# Editing a nanobody against a GIY-YIG nuclease family protein

Our target is a GIY-YIG nuclease family protein from Rhodobacterales: MIDKRTARAAYKEAPDRWVIYAARTGGQCWVGATPNLHAAENRLTFQLKMKSCTVPGMQTAHDGNLTVEALEELDATLGPLARQDAVKSLRAAWAERLGATAMTR

Our starting binder is a nanobody, numbered sequentially along its chain: QVQLQESGGGSVQAGGSLRLSCVASGSLFNIVFLDWYRQAPGKQRELVAGITRQGITTYGDFVKGRFTISRDNAKNTVYLQMDSLKPEDTAVYYCAASELTESFELYRYWGHGTQVTVSS

Predicted complex (target, then binder):
């Protein structure tokens, strides 16, 4: 359950909070990274509804339900290049741990 | 460099409990995963439980709620509480730490292991 005291920041112009996340639909799992988890969830939900999702295998697997959850927050002090490298490694590590497909975006 | 010291292993009857500890020392700044693995004779090493520095936990399917991983950040110690132990839990249990290096590659350090033996 998201703490209500942080919902206002996440709602309007939440600062970037890079996370590794899991998206699940149709019994399959994908691991991605995003600066805004709610925005990523909204985008995937919309794309799946409009049958325009380009995440490999996700549209085909979609069963009408999508869950998205954070797995890990990245160190907020990382610069952009360091963050990009950390995302690549952590996304791959999480995908391996969960038996999931790593998203390239 | 990271140093890991396990303790708390031993022999126990089936249905019993043990608490394993792993003290991590050295540069923990970049450690992203702290895990317990186990290896029984003739078997592959397998993940038992892991915890991230944010406290996110992962468990092997065989655990089925019997084990609990936790950490004490003040002591740099990770615990594995093992309840309802079965003979098939007999193995050497290893603490492992995964470092995200300065080149942003994952590198894993291992402890020496602690024996857990569960008798019928």
């Amino acid at each position: 359950m998201i703490d209500k005291r942080t919902a206002r920041a996440a709602y309007k112009e939440a600062p970037d909070r890079w996370v590794i996340y899991a998206a699940r639909t149709g019994g399959q799992c994908w691991v991605g990274a995003t600066p805004n988890l709610h925005a990523a969830e909204n985008r995937l939900t919309f794309q799946l509804k409009m049958k325009s999702c380009t995440v490999p295998g996700m549209q085909t697997a979609h069963d009408g339900n999508l869950t998205v959850e954070a797995l890990e927050e990245l160190d907020a002090t990382l610069g952009p290049l360091a963050r990009q490298d950390a995302v690549k490694s952590l996304r791959a590590a999480w995908a391996e741990r969960l038996g999931a497909t790593a998203m390239t975006r | 460099q990271v140093q890991l010291q396990e303790s708390g292993g031993g022999s126990v009857q089936a249905g019993g409990s043990l608490r394993l500890s792993c003290v991590a020392s050295g540069s923990l700044f970049n450690i992203v995963f702290l895990d317990w693995y186990r290896q029984a004779p003739g078997k592959q090493r397998e993940l038992v439980a892991g915890i991230t520095r944010q406290g996110i936990t992962t468990y092997g399917d065989f655990v089925k709620g019997r084990f609990t991983i936790s950490r004490d950040n003040a002591k740099n110690t990770v615990y594995l509480q093992m309840d309802s132990l079965k003979p098939e839990d007999t193995a050497v249990y290893y603490c492992a730490a995964s470092e995200l290096t300065e080149s942003f590659e994952l590198y894993r350090y291992w402890g020496h292991g602690t024996q857990v033996t569960v008798s019928s």

Every structure and binding outcome here comes from prediction, and nothing has been measured.

## 1. Leu106 to Thr

We begin in the binder's CDR3, changing Leu106, which rests against the target's Ala93, to Thr. The binder bearing this edit is predicted to underperform the running best, our starting design. It finds no reliable pose, perhaps because a short, polar side chain covers alanine's methyl group poorly.

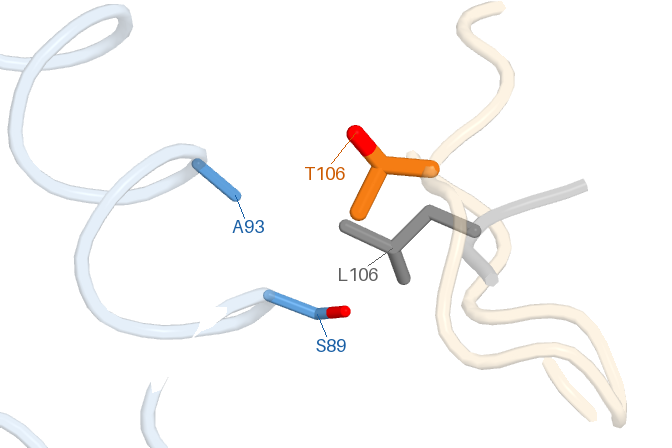
Leu106 to Thr, with the old side chain gray, the new one orange, and target Ser89 and Ala93 blue. In every panel, a dashed line is a polar contact in that particular model; the text goes by what most predictions agree on, which may be fewer bonds.

## 2. Thr58 to Phe

In CDR2, Thr58 grazes the target's Trp94 and Arg97. With Phe in its place, the target is predicted to be engaged about as well as by the running best. The ring does pack against both residues, but added contact need not mean added benefit, and Thr58 stays.

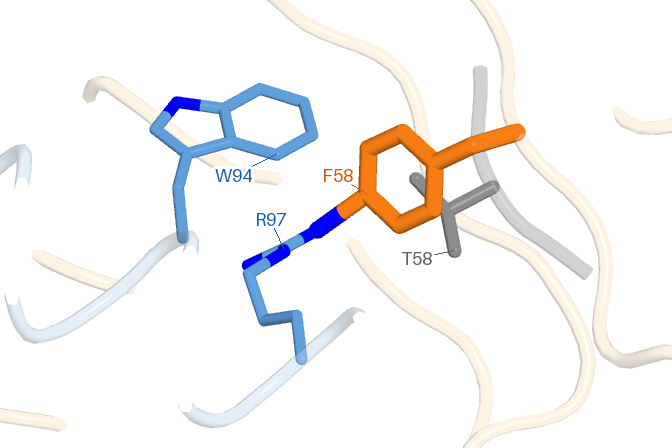
Thr58 to Phe, beside target Trp94 and Arg97.

## 3. Leu106 to His

Back to Leu106 and its contact with the target's Ala93. With His here, the binder is predicted to bind less tightly than the running best. Its placement becomes uncertain. Like threonine, histidine is polar, which suggests that this spot prefers hydrocarbon.

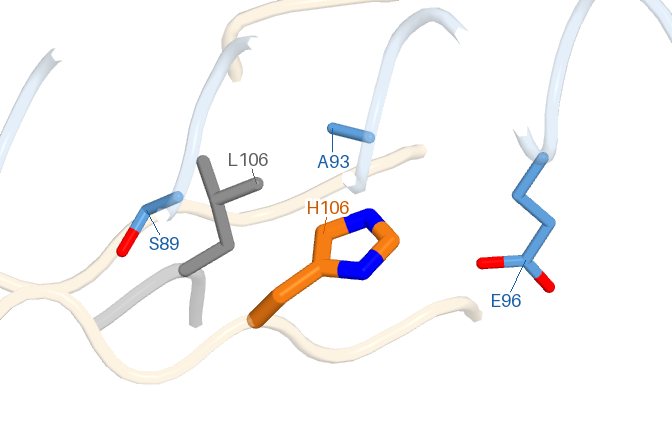
Leu106 to His, near target Ser89, Ala93 and Glu96.

## 4. Leu100 to Ile

Leu100, in CDR3, lightly brushes the target's helical Ala86, Ser89 and Leu90. The binder bearing Ile here is predicted to underperform the running best. No dependable pose emerges, so contacts cannot tell us why. The two residues are isomers, and branching closer to the backbone may suit this loop less well.

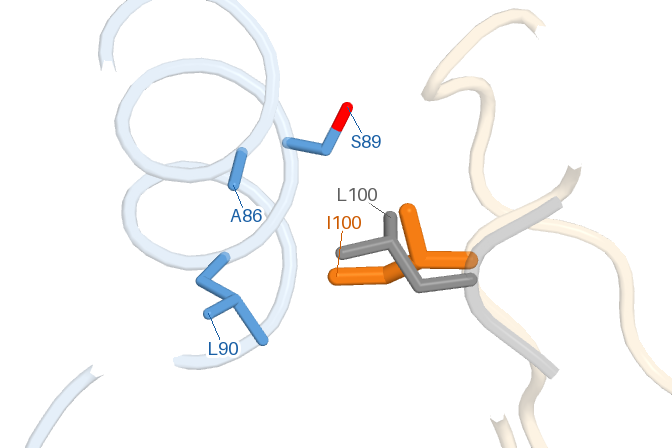
Leu100 to Ile, near target Ala86, Ser89 and Leu90.

## 5. Phe33 to Met, Gly50 to Asn and Ile56 to Val

Now three edits arrive together. Phe33, lying against the target's Ala93, Trp94 and Arg97, becomes Met; Gly50, just reaching Arg97, becomes Asn; and Ile56, against the target's Leu71, becomes Val. With these in place, the target is predicted to be engaged worse than by the running best. The mutant cannot be placed reliably, and we cannot single out a culprit.

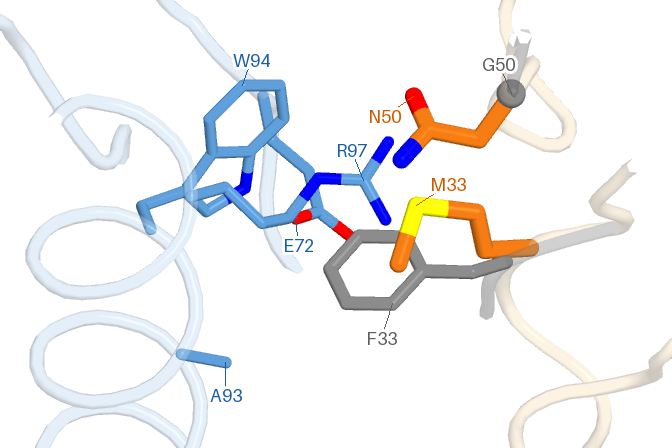
Phe33 to Met and Gly50 to Asn, laid onto the earlier design's pose, with target Glu72, Ala93, Trp94 and Arg97.

## 6. Gln54 to Leu

Gln54, in CDR2, hydrogen-bonds to the backbone of Glu73 on a target strand. With Leu here, the binder is predicted to bind far more tightly than the running best. Leucine packs against the target's Glu72 and Glu73. Remember that glutamate has a hydrocarbon stem: covering it may be worth more than a hydrogen bond that water could also supply. This mutant becomes the running best.

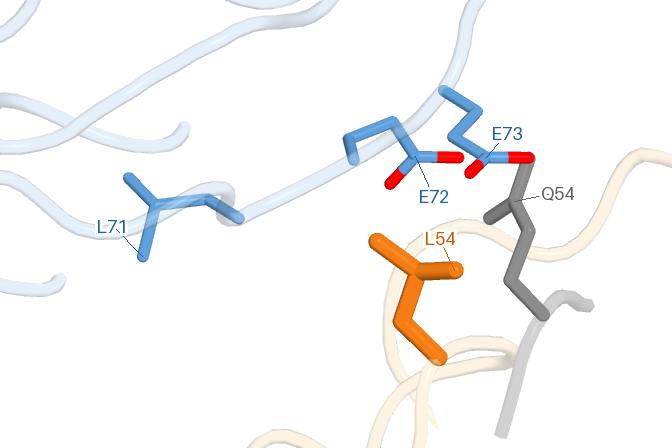
Gln54 to Leu, beside target Leu71, Glu72 and Glu73.

## 7. Phe33 to Met

With Leu54 carried forward, we change only Phe33, the CDR1 ring on the target's Ala93, Trp94 and Arg97. The binder bearing Met here is predicted to fall far short of the running best. It has no convincing pose. Methionine is hydrophobic too, but a flexible chain probably cannot replace a flat ring against tryptophan and arginine.

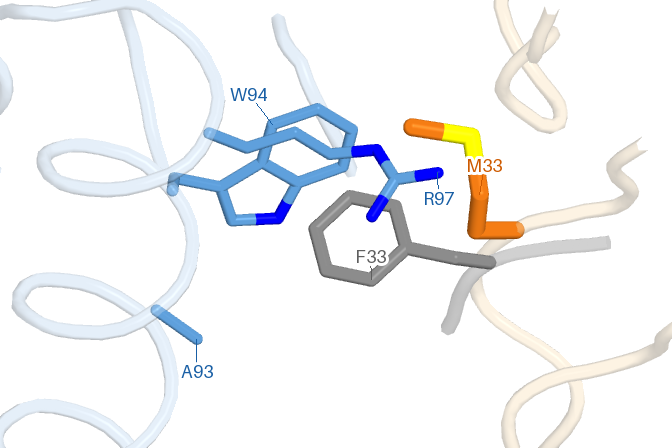
Phe33 to Met, with target Ala93, Trp94 and Arg97.

## 8. Asp35 to Ala

Asp35, also in CDR1, forms a salt bridge with the target's Arg97. With Ala in its place, modelled engagement is far worse than for the running best. The binder's position is left unresolved. Alanine removes the carboxylate, so the charge pair may be an anchor.

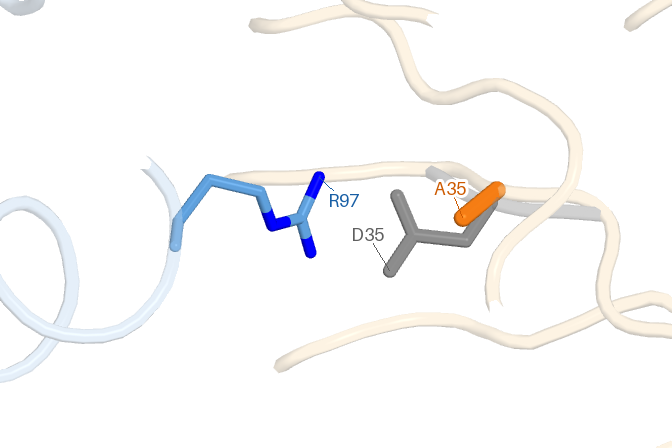
Asp35 to Ala, laid onto the earlier design's pose, with target Arg97.

## 9. Asp35 to Trp

Next that same Asp35, partner of the target's Arg97, becomes Trp. With this edit, the binder is expected to bind far less tightly than the running best. We get no trustworthy pose. Tryptophan can stack on arginine, but here it apparently cannot make up for the charge, and its bulk may crowd the site.

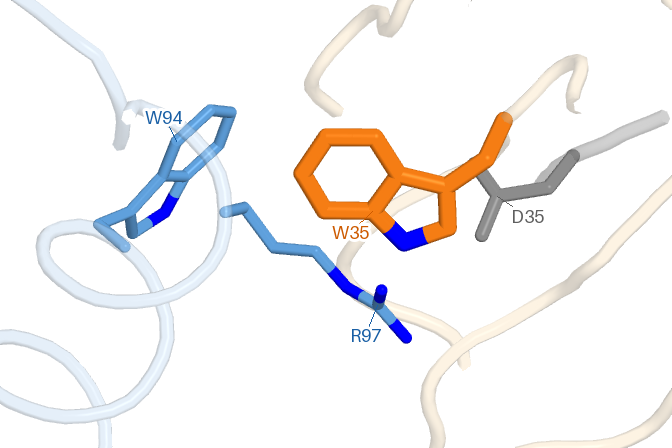
Asp35 to Trp, near target Trp94 and Arg97.

## 10. Phe33 to Leu

What about Leu in place of Phe33, against the target's Ala93, Trp94 and Arg97? The binder bearing it is predicted to underperform the running best by a wide margin. Its pose is uncertain. As with methionine, hydrophobicity seems insufficient without the broad aromatic face.

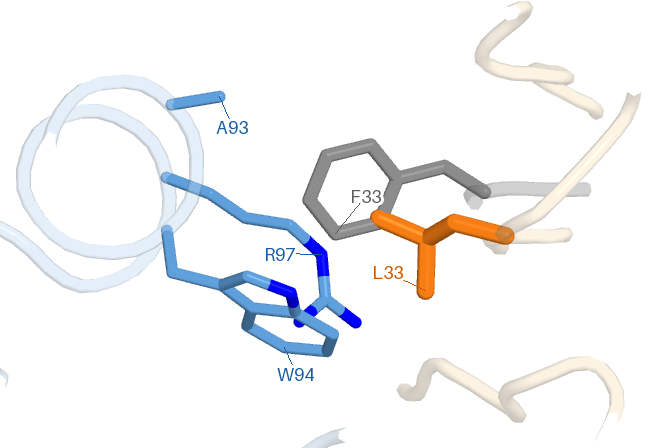
Phe33 to Leu, with target Ala93, Trp94 and Arg97.

## 11. Ile31 to Val, Ser98 to Thr and Leu106 to Ile

Here Ile31 in CDR1 becomes Val and Ser98 in CDR3 becomes Thr; neither old residue touches the target consistently. Leu106, on the target's Ala93, becomes Ile. With all three in place, the target is predicted to be engaged better than by the running best, and all three go forward.

Ile106 reaches the target's Ser89 as well as Ala93, while Val31 and Thr98 make no lasting contact. Elsewhere, the binder's Val32 gains packing on target Trp94, and its Thr58 loses packing on target Arg97. Isoleucine's wider coverage of the helix is a plausible reason, but no mutant isolates it.

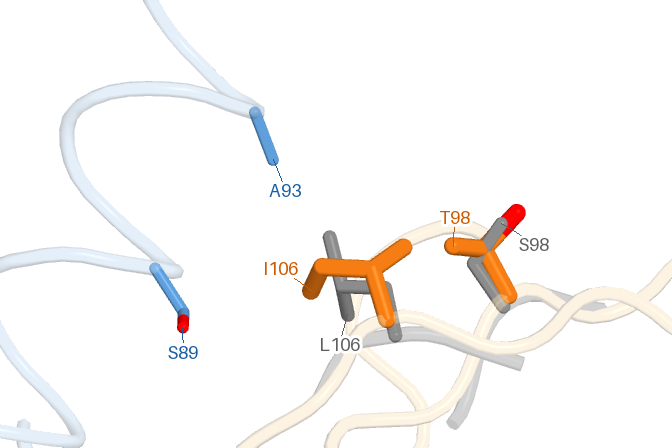
Leu106 to Ile and Ser98 to Thr, with target Ser89 and Ala93.

## 12. Gly50 to Asp

Gly50, in CDR2, makes only glancing contact with the target's Arg97. With Asp here, the binder is predicted to bind far less tightly than the running best. You might expect another salt bridge, yet no reliable pose appears. There may be little room for a side chain, or the new charge may repel the binder's own Asp35.

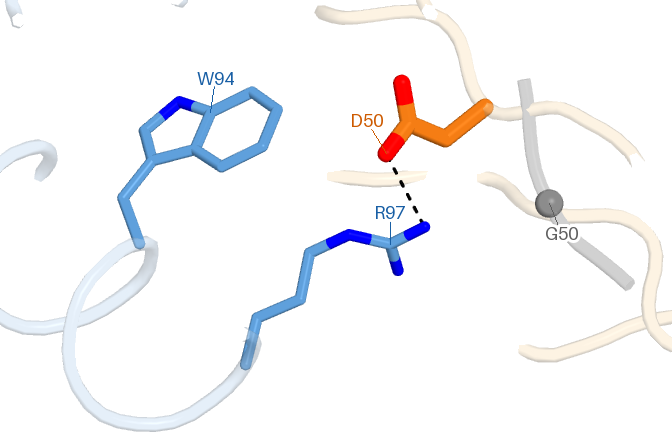
Gly50 to Asp, near target Trp94 and Arg97.

## 13. Asp35 to Asn

We return to Asp35 and its salt bridge with the target's Arg97. The binder bearing Asn here is computed to perform far below the running best. It cannot be placed with confidence. Asparagine keeps nearly the same shape and can still hydrogen-bond, which points to the negative charge as the missing ingredient.

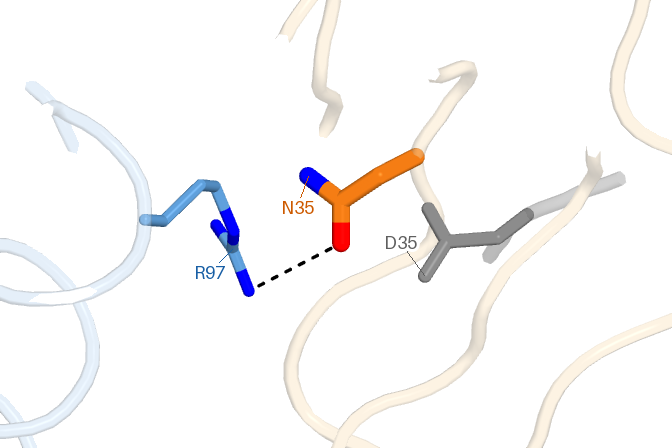
Asp35 to Asn, with target Arg97.

## 14. Asp35 to Pro

This time Asp35, paired with the target's Arg97, becomes Pro. With proline in place, the target is predicted to be engaged far worse than by the running best. The pose is again in doubt. Proline lacks the charge and may also distort the local backbone.

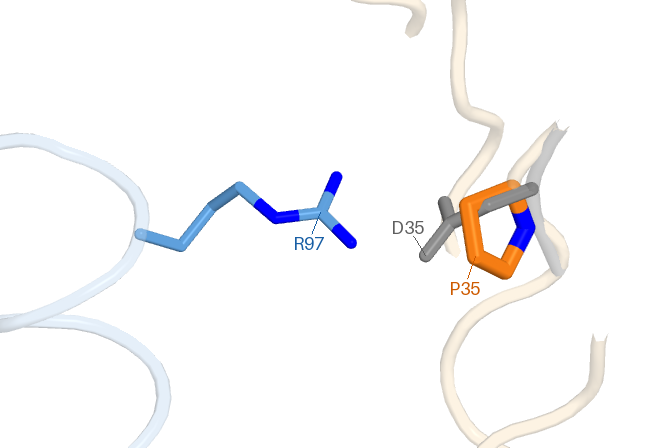
Asp35 to Pro, laid onto the earlier design's pose, with target Arg97.

## 15. Leu54 to Ile, Ile56 to Leu and Ile106 to Val

Leu54, by now against the target's Leu71, Glu72 and Glu73, becomes Ile. Ile56, against target Leu71 and Trp94, becomes Leu, and Ile106, against target Ser89 and Ala93, becomes Val. With these edits, the binder is expected to bind far less tightly than the running best.

Ile54 only skims the strand, Leu56 keeps Leu71 but loses Trp94, and Val106 keeps Ser89 but loses Ala93. The binder's Arg108 no longer sits near the like-charged target Arg97, but any relief seems outweighed by the thinner packing. We cannot divide the blame among the edits.

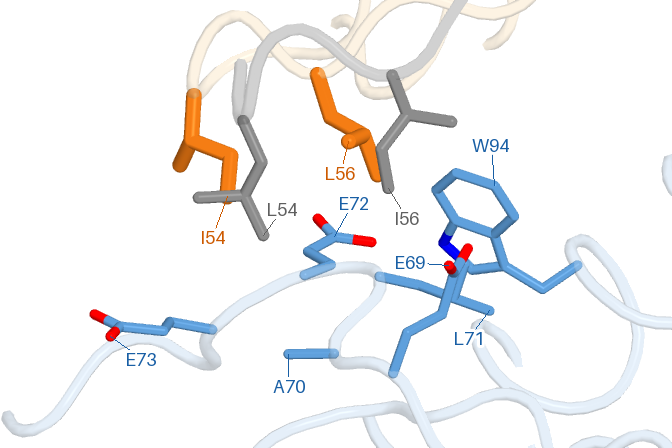
Leu54 to Ile and Ile56 to Leu, with target Glu69 through Glu73 and Trp94.

## 16. Phe104 to Trp

Phe104, in CDR3, nestles against the target's Leu78, Ala82, Asp85 and Ala86, and its backbone hydrogen-bonds to target Ser89. The binder bearing Trp here is predicted to underperform the running best. Tryptophan keeps all those contacts, but the binder's Ile106 loses its packing on Ser89. Perhaps the larger ring fits at its neighbor's expense.

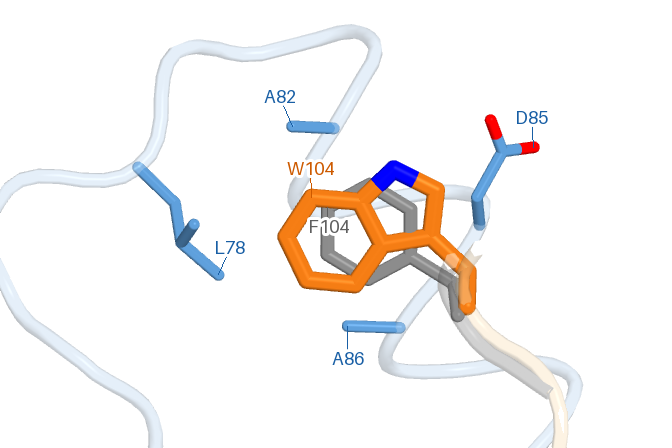
Phe104 to Trp, with target Leu78, Ala82, Asp85 and Ala86.

## 17. Asp35 to Arg

Now Asp35, still bridged to the target's Arg97, becomes Arg. With this edit in place, modelled engagement is far worse than for the running best. No credible pose emerges, probably because an attraction has become a repulsion between two long, positive side chains.

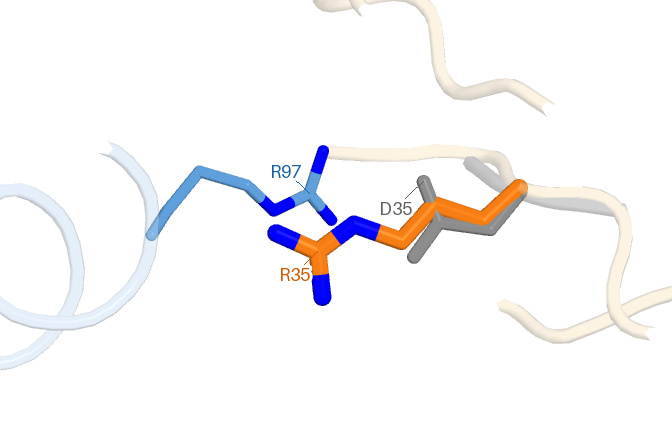
Asp35 to Arg, laid onto the earlier design's pose, with target Arg97.

## 18. Thr52 to Gly

Thr52, in CDR2, leans on the target's Trp94. With Gly here, the binder is predicted to bind more tightly than the running best, and the edit is kept. Glycine hardly touches Trp94, but the binder's Ile56 gains packing on target Glu69, and its Thr58 regains target Arg97. Removing the side chain may let the loop settle closer.

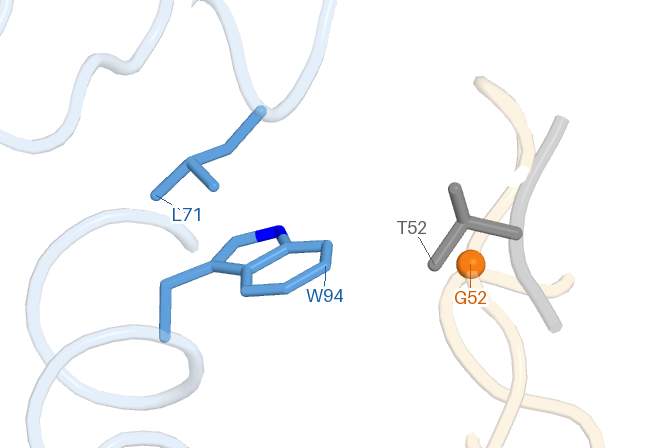
Thr52 to Gly, near target Leu71 and Trp94.

## What this target wants from a binder

The overall best carries Ile31 to Val, Thr52 to Gly, Gln54 to Leu, Ser98 to Thr and Leu106 to Ile. Its interface is confidently modelled, and it is predicted to far outperform our starting design.

Here is its sequence: QVQLQESGGGSVQAGGSLRLSCVASGSLFNVVFLDWYRQAPGKQRELVAGIGRLGITTYGDFVKGRFTISRDNAKNTVYLQMDSLKPEDTAVYYCAATELTESFEIYRYWGHGTQVTVSS

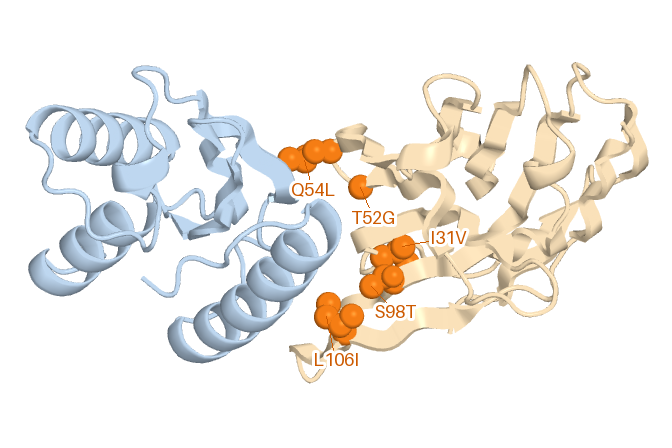
The whole final complex, with the target pale blue, the binder pale orange, and side chains that differ from the start as orange spheres.

So what do the predictions favor? Facing the target's helix, they favor aspartate at binder position 35, paired with Arg97, and phenylalanine at 33, spread across Ala93, Trp94 and Arg97. In CDR3, they favor Leu100 against target Ala86 and Leu90, Phe104 against the patch from target Leu78 to Ala86, and a sizeable aliphatic residue such as Ile106 over target Ser89 and Ala93.

Along the target's strand, they favor hydrophobic packing from the binder's Leu54 and Ile56, with glycine nearby at 52. The final model also pairs the binder's Arg53 with target Glu72, though no mutant tests that bridge.

The predictions argue against removing the charge at 35 or the ring at 33, and against aspartate at 50, polar residues at 106 and a larger ring at 104. They also caution us against treating leucine, isoleucine and valine as interchangeable, because on this surface the shape of a hydrophobic side chain appears to matter.